Side-chain requirements of a nanobody against a cupredoxin domain

A protein surface with little charge offers a binder few opportunities for salt bridges, so recognition must come largely from nonpolar packing and from hydrogen bonds to neutral side chains or backbone. The site considered here, on a cupredoxin domain-containing protein from Actinomycetes, posed this problem: it consisted mostly of loops rich in proline, threonine and hydrophobic residues. All structures and binding outcomes below were computed, and none was measured experimentally.

The target sequence was: MTITVHVGAVVTWTNADQDSHTVTSVPPASQLQSPALNTSGVYRHTFTAAGTYAYLCTIHPFMTGTVVVTR

The starting binder, a nanobody of 122 residues, was: EVQLQASGGGFVQPGGSLRLSCAASGADFDRYILGWFRQAPGKEREFVSAIRSSRRTTHYYADSVKGRFTISRDNSKNTVYLQMNSLRAEDTATYYCAWWKILPDGPAEFYWGQGTQVTVSS

Predicted starting complex, target first:
Amino acid sequence: MTITVHVGAVVTWTNADQDSHTVTSVPPASQLQSPALNTSGVYRHTFTAAGTYAYLCTIHPFMTGTVVVTR
Amino acid sequence: EVQLQASGGGFVQPGGSLRLSCAASGADFDRYILGWFRQAPGKEREFVSAIRSSRRTTHYYADSVKGRFTISRDNSKNTVYLQMNSLRAEDTATYYCAWWKILPDGPAEFYWGQGTQVTVSS
Repeated sequence: MTITVHVGAVVTWTNADQDSHTVTSVPPASQLQSPALNTSGVYRHTFTAAGTYAYLCTIHPFMTGTVVVTR
Repeated sequence: EVQLQASGGGFVQPGGSLRLSCAASGADFDRYILGWFRQAPGKEREFVSAIRSSRRTTHYYADSVKGRFTISRDNSKNTVYLQMNSLRAEDTATYYCAWWKILPDGPAEFYWGQGTQVTVSS
């Protein structure tokens, strides 16, 4: 899933599933480093630089996403 | 110190096959997820495949490689393999092995090494 936001945006991930998930930058990037999020767990990150930020769930690494940050 | 060595890349025609290996030195392998990522020029690094072998072996694949790539692990060696069949031009990339473990109260611990180049071209 890809979302697009402007620089300075706060993005919130909420785990709506029964399974635990993480929001983790695809290495070598490291901007996103959530702990394991149980059901209803929340992770927030403020994006301060324009760019494309790929992430995945480290528990289910085929579950991936992207945040595109524009000025 | 954990060290990962990826090898087995090369030049191959479309429809061909290659087998990549990733040998790890160091610590306890049985609590880690071992996997492969790839990065084509001008693109973001993307997940390819992973294997978890704790109590029950679980194999993970990106949709773009399902049915074509097979990940495996040699239990007597600290080595993970990626068998790549039916290769296509879009599989051209530098392939990186990585291993990581899930920490219940913190971010995952990641390690990765040097990549190996795979080029699929006529």

Residues are numbered sequentially along each chain, without an antibody numbering scheme. In the starting model, the binder's framework residues F37, R45 and W112 covered target V26, P27 and L56, while its F47 and Y60 lay against target P61 and F62. The binder's CDR3 loop gathered around target T58, with W100 hydrogen bonding to that residue's backbone. Each candidate was made from, and compared with, the best design so far, termed the parent.

The first candidate changed R to K at position 52, in CDR2, and was predicted to leave the interaction unchanged. Neither side chain made a steady contact with the target, so this exchange of positive residues probably had little to disturb. The starting design remained the parent.

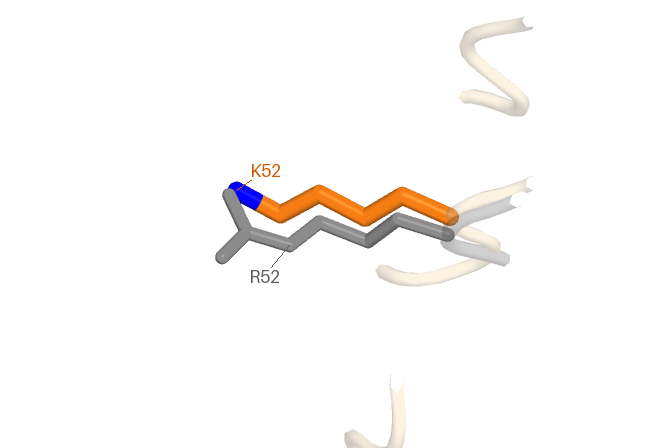
The R to K mutation at position 52, with no target residue near enough to draw; close-ups show the old side chain in gray, the new in orange and target residues in blue. Each close-up shows one of several predicted models, with close polar atoms joined by dashes; only those that persist from model to model count as bonds in the text.

For F to D at position 110, in CDR3, predicted binding was far lower. The phenylalanine had packed against target P27 and T58, whereas the aspartate variant could not be placed on the target with confidence. A small carboxylate is costly to remove from water and presumably could not replace the ring's nonpolar surface. The mutation was discarded.

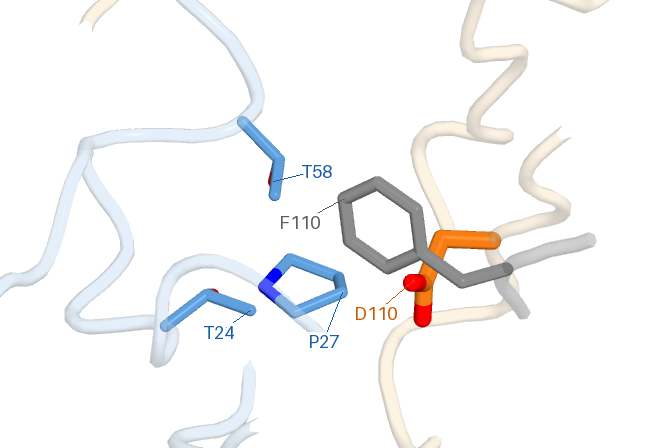
The F to D mutation at position 110, with target T24, P27 and T58.

Carrying L to N at position 34, in CDR1, and G to L at position 106, in CDR3, the next candidate was expected to bind much like the parent. Binder residue 34 had no steady contact in either form, and the new leucine only grazed target S34 and P35, as the glycine had. Binder R45 lost its packing on target V26 without evident cost. Neither mutation was kept.

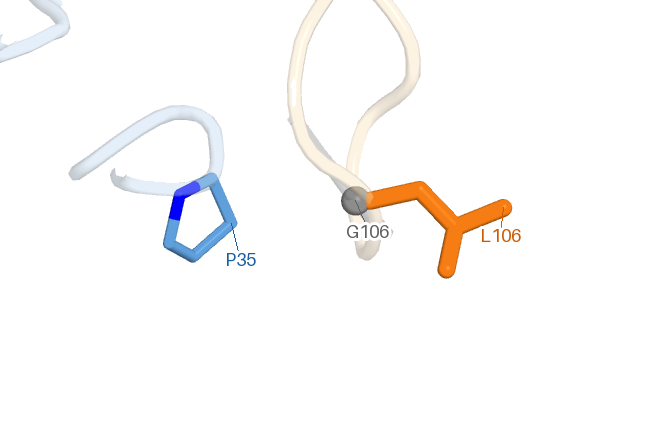
The G to L mutation at position 106, with target P35.

Modelled binding after G to E at position 106 was on par with that of the parent. The glutamate brushed only target P35, suggesting that its charge was neither buried nor paired. Glycine was retained.

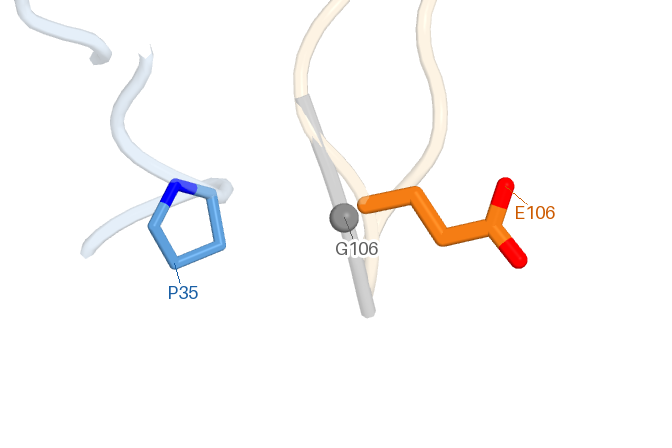
The G to E mutation at position 106, with target P35.

Changing I to Y at position 102, in CDR3, was predicted to make no real difference. The isoleucine had packed on target T58 and I59; the tyrosine kept the I59 contact and formed a backbone hydrogen bond with T58. Binder L103, P104 and A108 gained contacts with target I59, T22 and Q33, respectively, while R45, P107 and A108 lost their former packing. Gains and losses apparently balanced, and the parent stood.

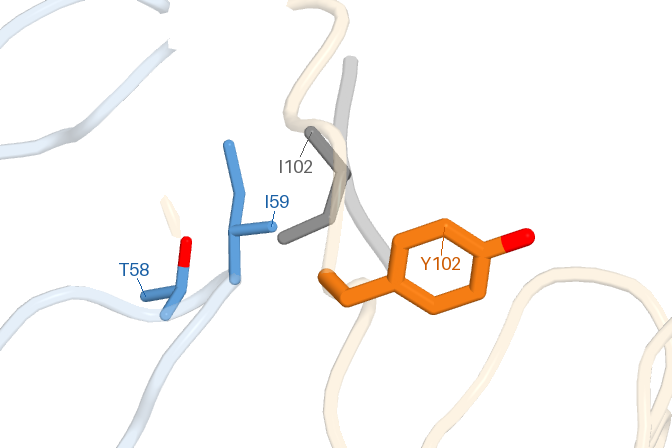
The I to Y mutation at position 102, with target T58 and I59.

Mutation of P to K at position 107, in CDR3, left the computed interaction about the same. Both residues packed on target Q33, a contact that apparently did not require the proline ring. The lysine was not adopted.

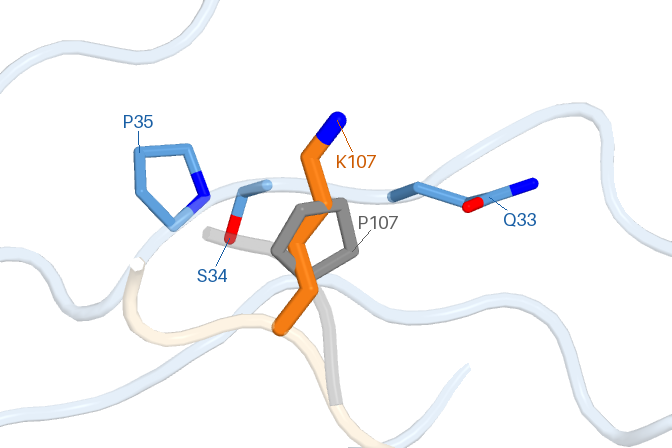
The P to K mutation at position 107, with target Q33, S34 and P35.

For G to L at position 106 alone, predicted binding held steady. Leucine again made only glancing contact with target S34 and P35, so added hydrophobic bulk appeared insufficient to engage this loop. The parent was unchanged.

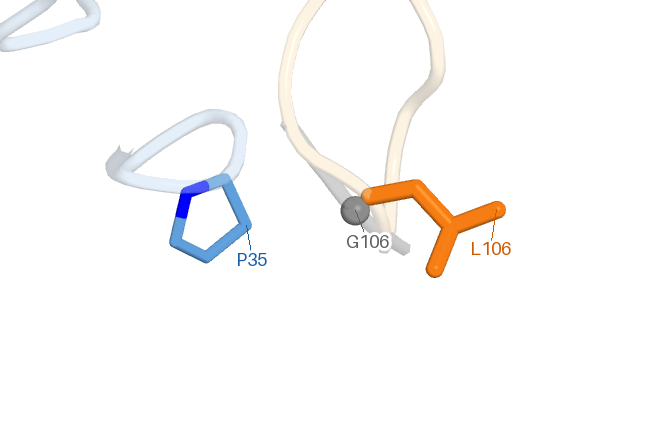
The G to L mutation at position 106 alone, with target P35.

With F to W at position 110, the candidate was predicted to be a stronger binder than the parent. Tryptophan packed on the same target residues, P27 and T58. Its broader ring probably covered the proline ring and threonine methyl group more fully. This candidate became the parent.

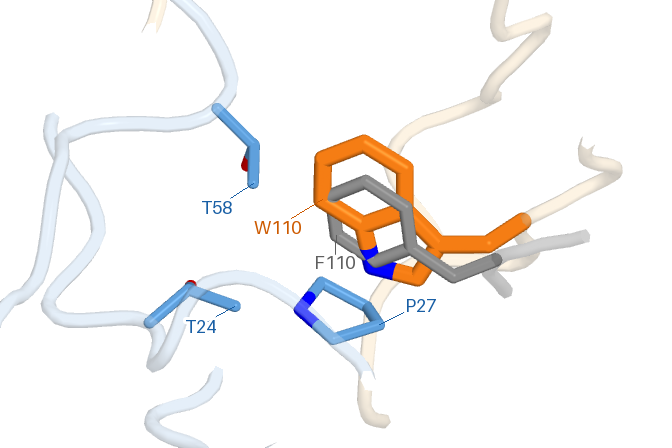
The F to W mutation at position 110, with target T24, P27 and T58.

Modelled binding after G to V at position 106 and W to N at position 110 was far worse than the parent's, and no reliable complex emerged. The mutations were not separated, but position 106 had tolerated other side chains, whereas asparagine resembled the aspartate tried at 110. Loss of the ring against target P27 and T58 was therefore the likelier cause. Both mutations were dropped.

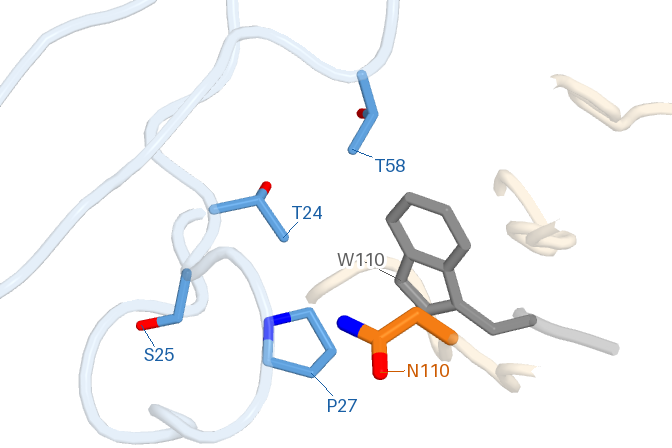
The W to N mutation at position 110, with target T24, S25, P27 and T58.

Combining I to L at position 33, in CDR1, with A to Q at position 108, in CDR3, was expected to tighten binding. The isoleucine had scarcely reached target T58 and I59, whereas the leucine packed on target P61. The glutamine packed on target T58, as the alanine had. Either mutation could have supplied the gain, and both passed into the new parent.

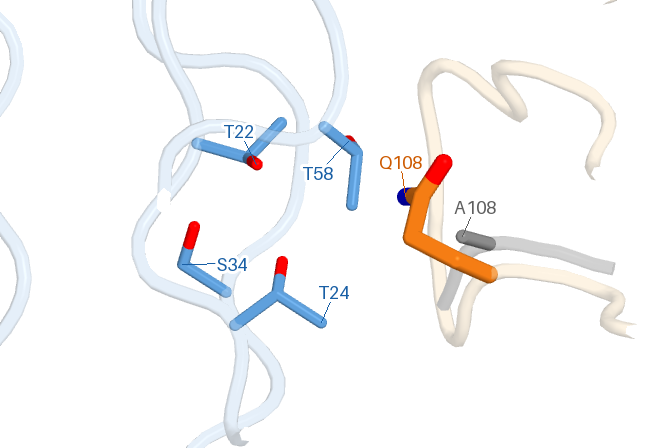
The A to Q mutation at position 108, with target T22, T24, S34 and T58.

Mutation of G to P at position 106 strengthened the predicted interaction. Where glycine had grazed the target, proline packed against its Q33, S34 and P35. Since leucine and glutamate had brought no gain, the benefit plausibly came from the compact ring and the restraint it places on the backbone. The proline was carried forward.

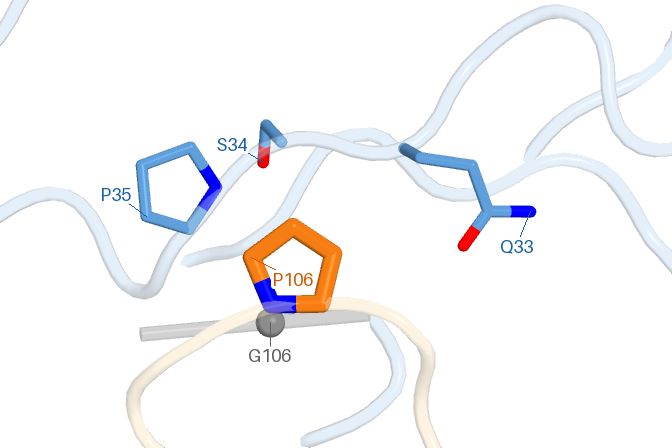
The G to P mutation at position 106, with target Q33, S34 and P35.

For P to Q at position 106 together with P to V at position 107, predicted binding was lower. The glutamine had no steady contact with the target loop, and binder I102 lost its packing on target T58. The valine packed on target Q33, which this parent's P107 had only skimmed, but this apparently did not compensate. The pair was rejected.

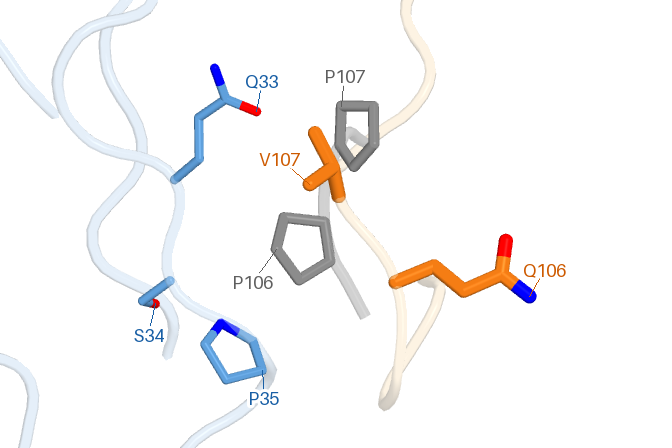
The P to Q and P to V mutations at positions 106 and 107, with target Q33, S34 and P35.

Carrying L to A at position 33, the candidate was computed to be a far weaker binder. Alanine lost the leucine's contact with target P61 and made no other, probably because it was too short. CDR3 contacts also shifted: binder I102 traded packing on target T58 for a backbone hydrogen bond, and L103 and P104 reached target I59 and T22. Binder P106 left target S34, and a backbone hydrogen bond between binder P104 and target A36 disappeared. Leucine was retained.

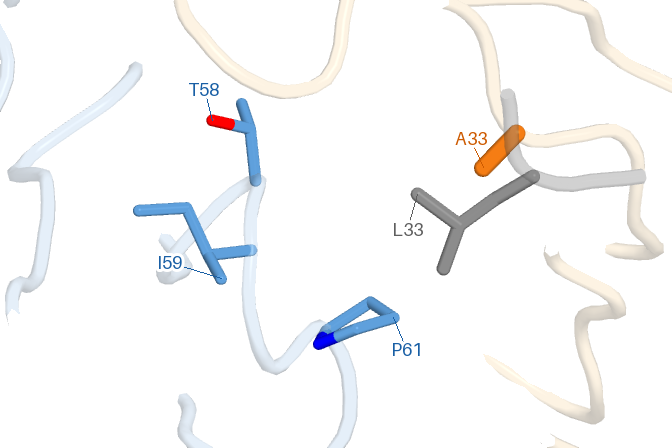
The L to A mutation at position 33, with target T58, I59 and P61.

Predicted binding after P to G at position 106 and W to Y at position 110 was far worse than the parent's. Glycine gave up the proline's packing, and the bond between binder P104 and target A36 was lost. Yet tyrosine still packed on target P27 and T58 and added T24, while binder Q108 and W112 gained target T24 and P28. The contacts did not fully explain so large a decline, and the parent stood.

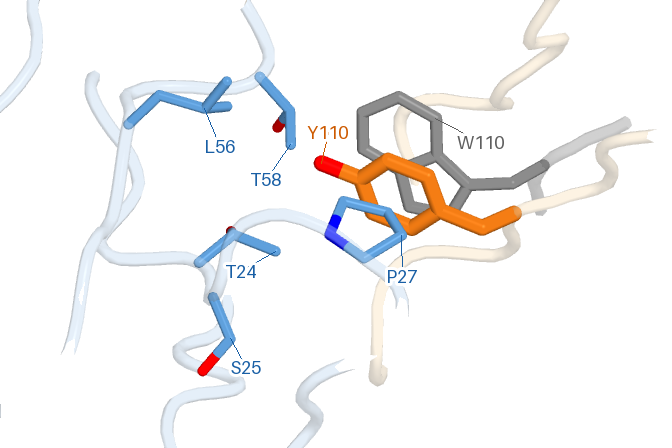
The W to Y mutation at position 110, with target T24, S25, P27, L56 and T58.

Introducing S to T at position 53, in CDR2, and P to E at position 106 was expected to weaken binding. Residue 53 had no steady contact before or after, while the glutamate lost the proline's hold on target Q33, S34 and P35. Binder residues 102 to 104 shifted their contacts as in the L to A candidate, and W110 left target T58. Removal of the proline was the more plausible cause, and neither mutation was kept.

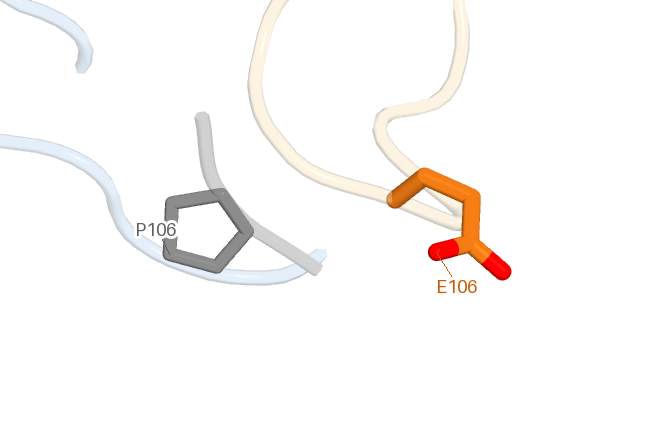
The P to E mutation at position 106, with the old binder laid onto the new pose and no target residue near enough to draw.

Together, D to E at position 105, in CDR3, and W to Y at position 110 greatly weakened the predicted interaction, leaving no dependable pose. The aspartate had made only marginal contact with target P35, so suspicion fell on the tyrosine, whose hydroxyl may suit the surface at target P27 and T58 poorly. Tyrosine was never tested alone there, however. Both mutations were discarded.

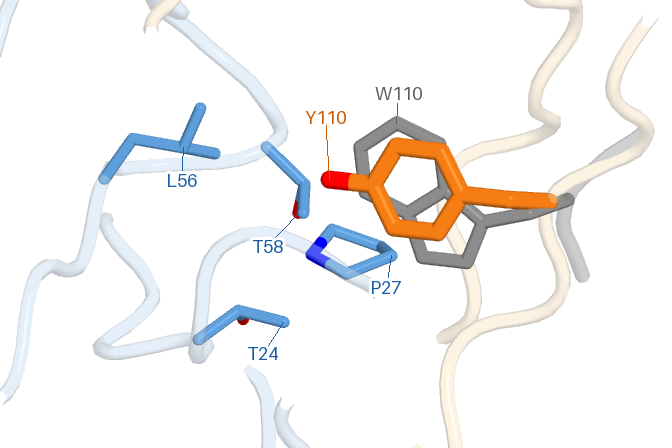
The W to Y mutation at position 110, with target T24, P27, L56 and T58.

For L to Y at position 33, predicted binding was higher. In place of the leucine's contact with target P61, tyrosine packed on target I59 and hydrogen bonded to its backbone. This combination of reach and a satisfied polar group apparently outweighed the loss of binder W100's packing on target T58 and of the bond between binder P104 and target A36. The mutation was kept.

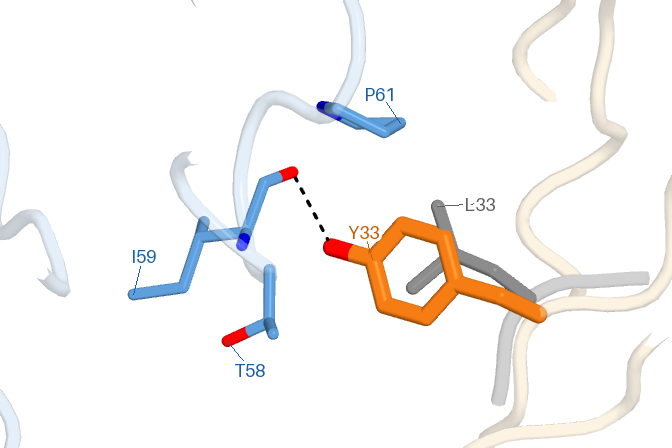
The L to Y mutation at position 33, with target T58, I59 and P61.

This candidate, carrying Y33, P106, Q108 and W110, was the best overall. Its interface was modelled with confidence, and it was predicted to bind far better than the starting design.

The final sequence was: EVQLQASGGGFVQPGGSLRLSCAASGADFDRYYLGWFRQAPGKEREFVSAIRSSRRTTHYYADSVKGRFTISRDNSKNTVYLQMNSLRAEDTATYYCAWWKILPDPPQEWYWGQGTQVTVSS

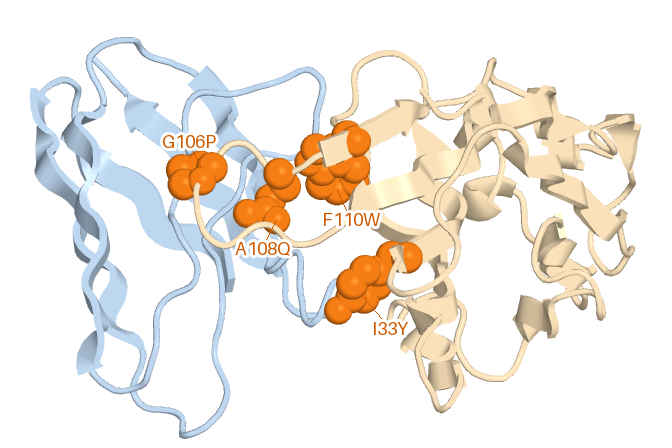
The final complex, with the target in pale blue, the binder in pale orange and side chains differing from the start as orange spheres.

The predictions favored a broad aromatic ring at binder position 110, best supplied by tryptophan, against target P27 and T58. They also favored tyrosine at 33, to pack on and hydrogen bond with target I59, and proline at 106, against target Q33 to P35. Glutamine at 108 was compatible with target T58, although its own contribution was not isolated. Binder F37, R45, F47, Y60, W100 and W112 contacted the target in both the starting and final models but were never varied, while the single mutations at 52, 102 and 107 made little difference. The changes to avoid, on these predictions, were shortening residue 33 to alanine, replacing the proline at 106, and placing small polar residues, and possibly tyrosine, at 110.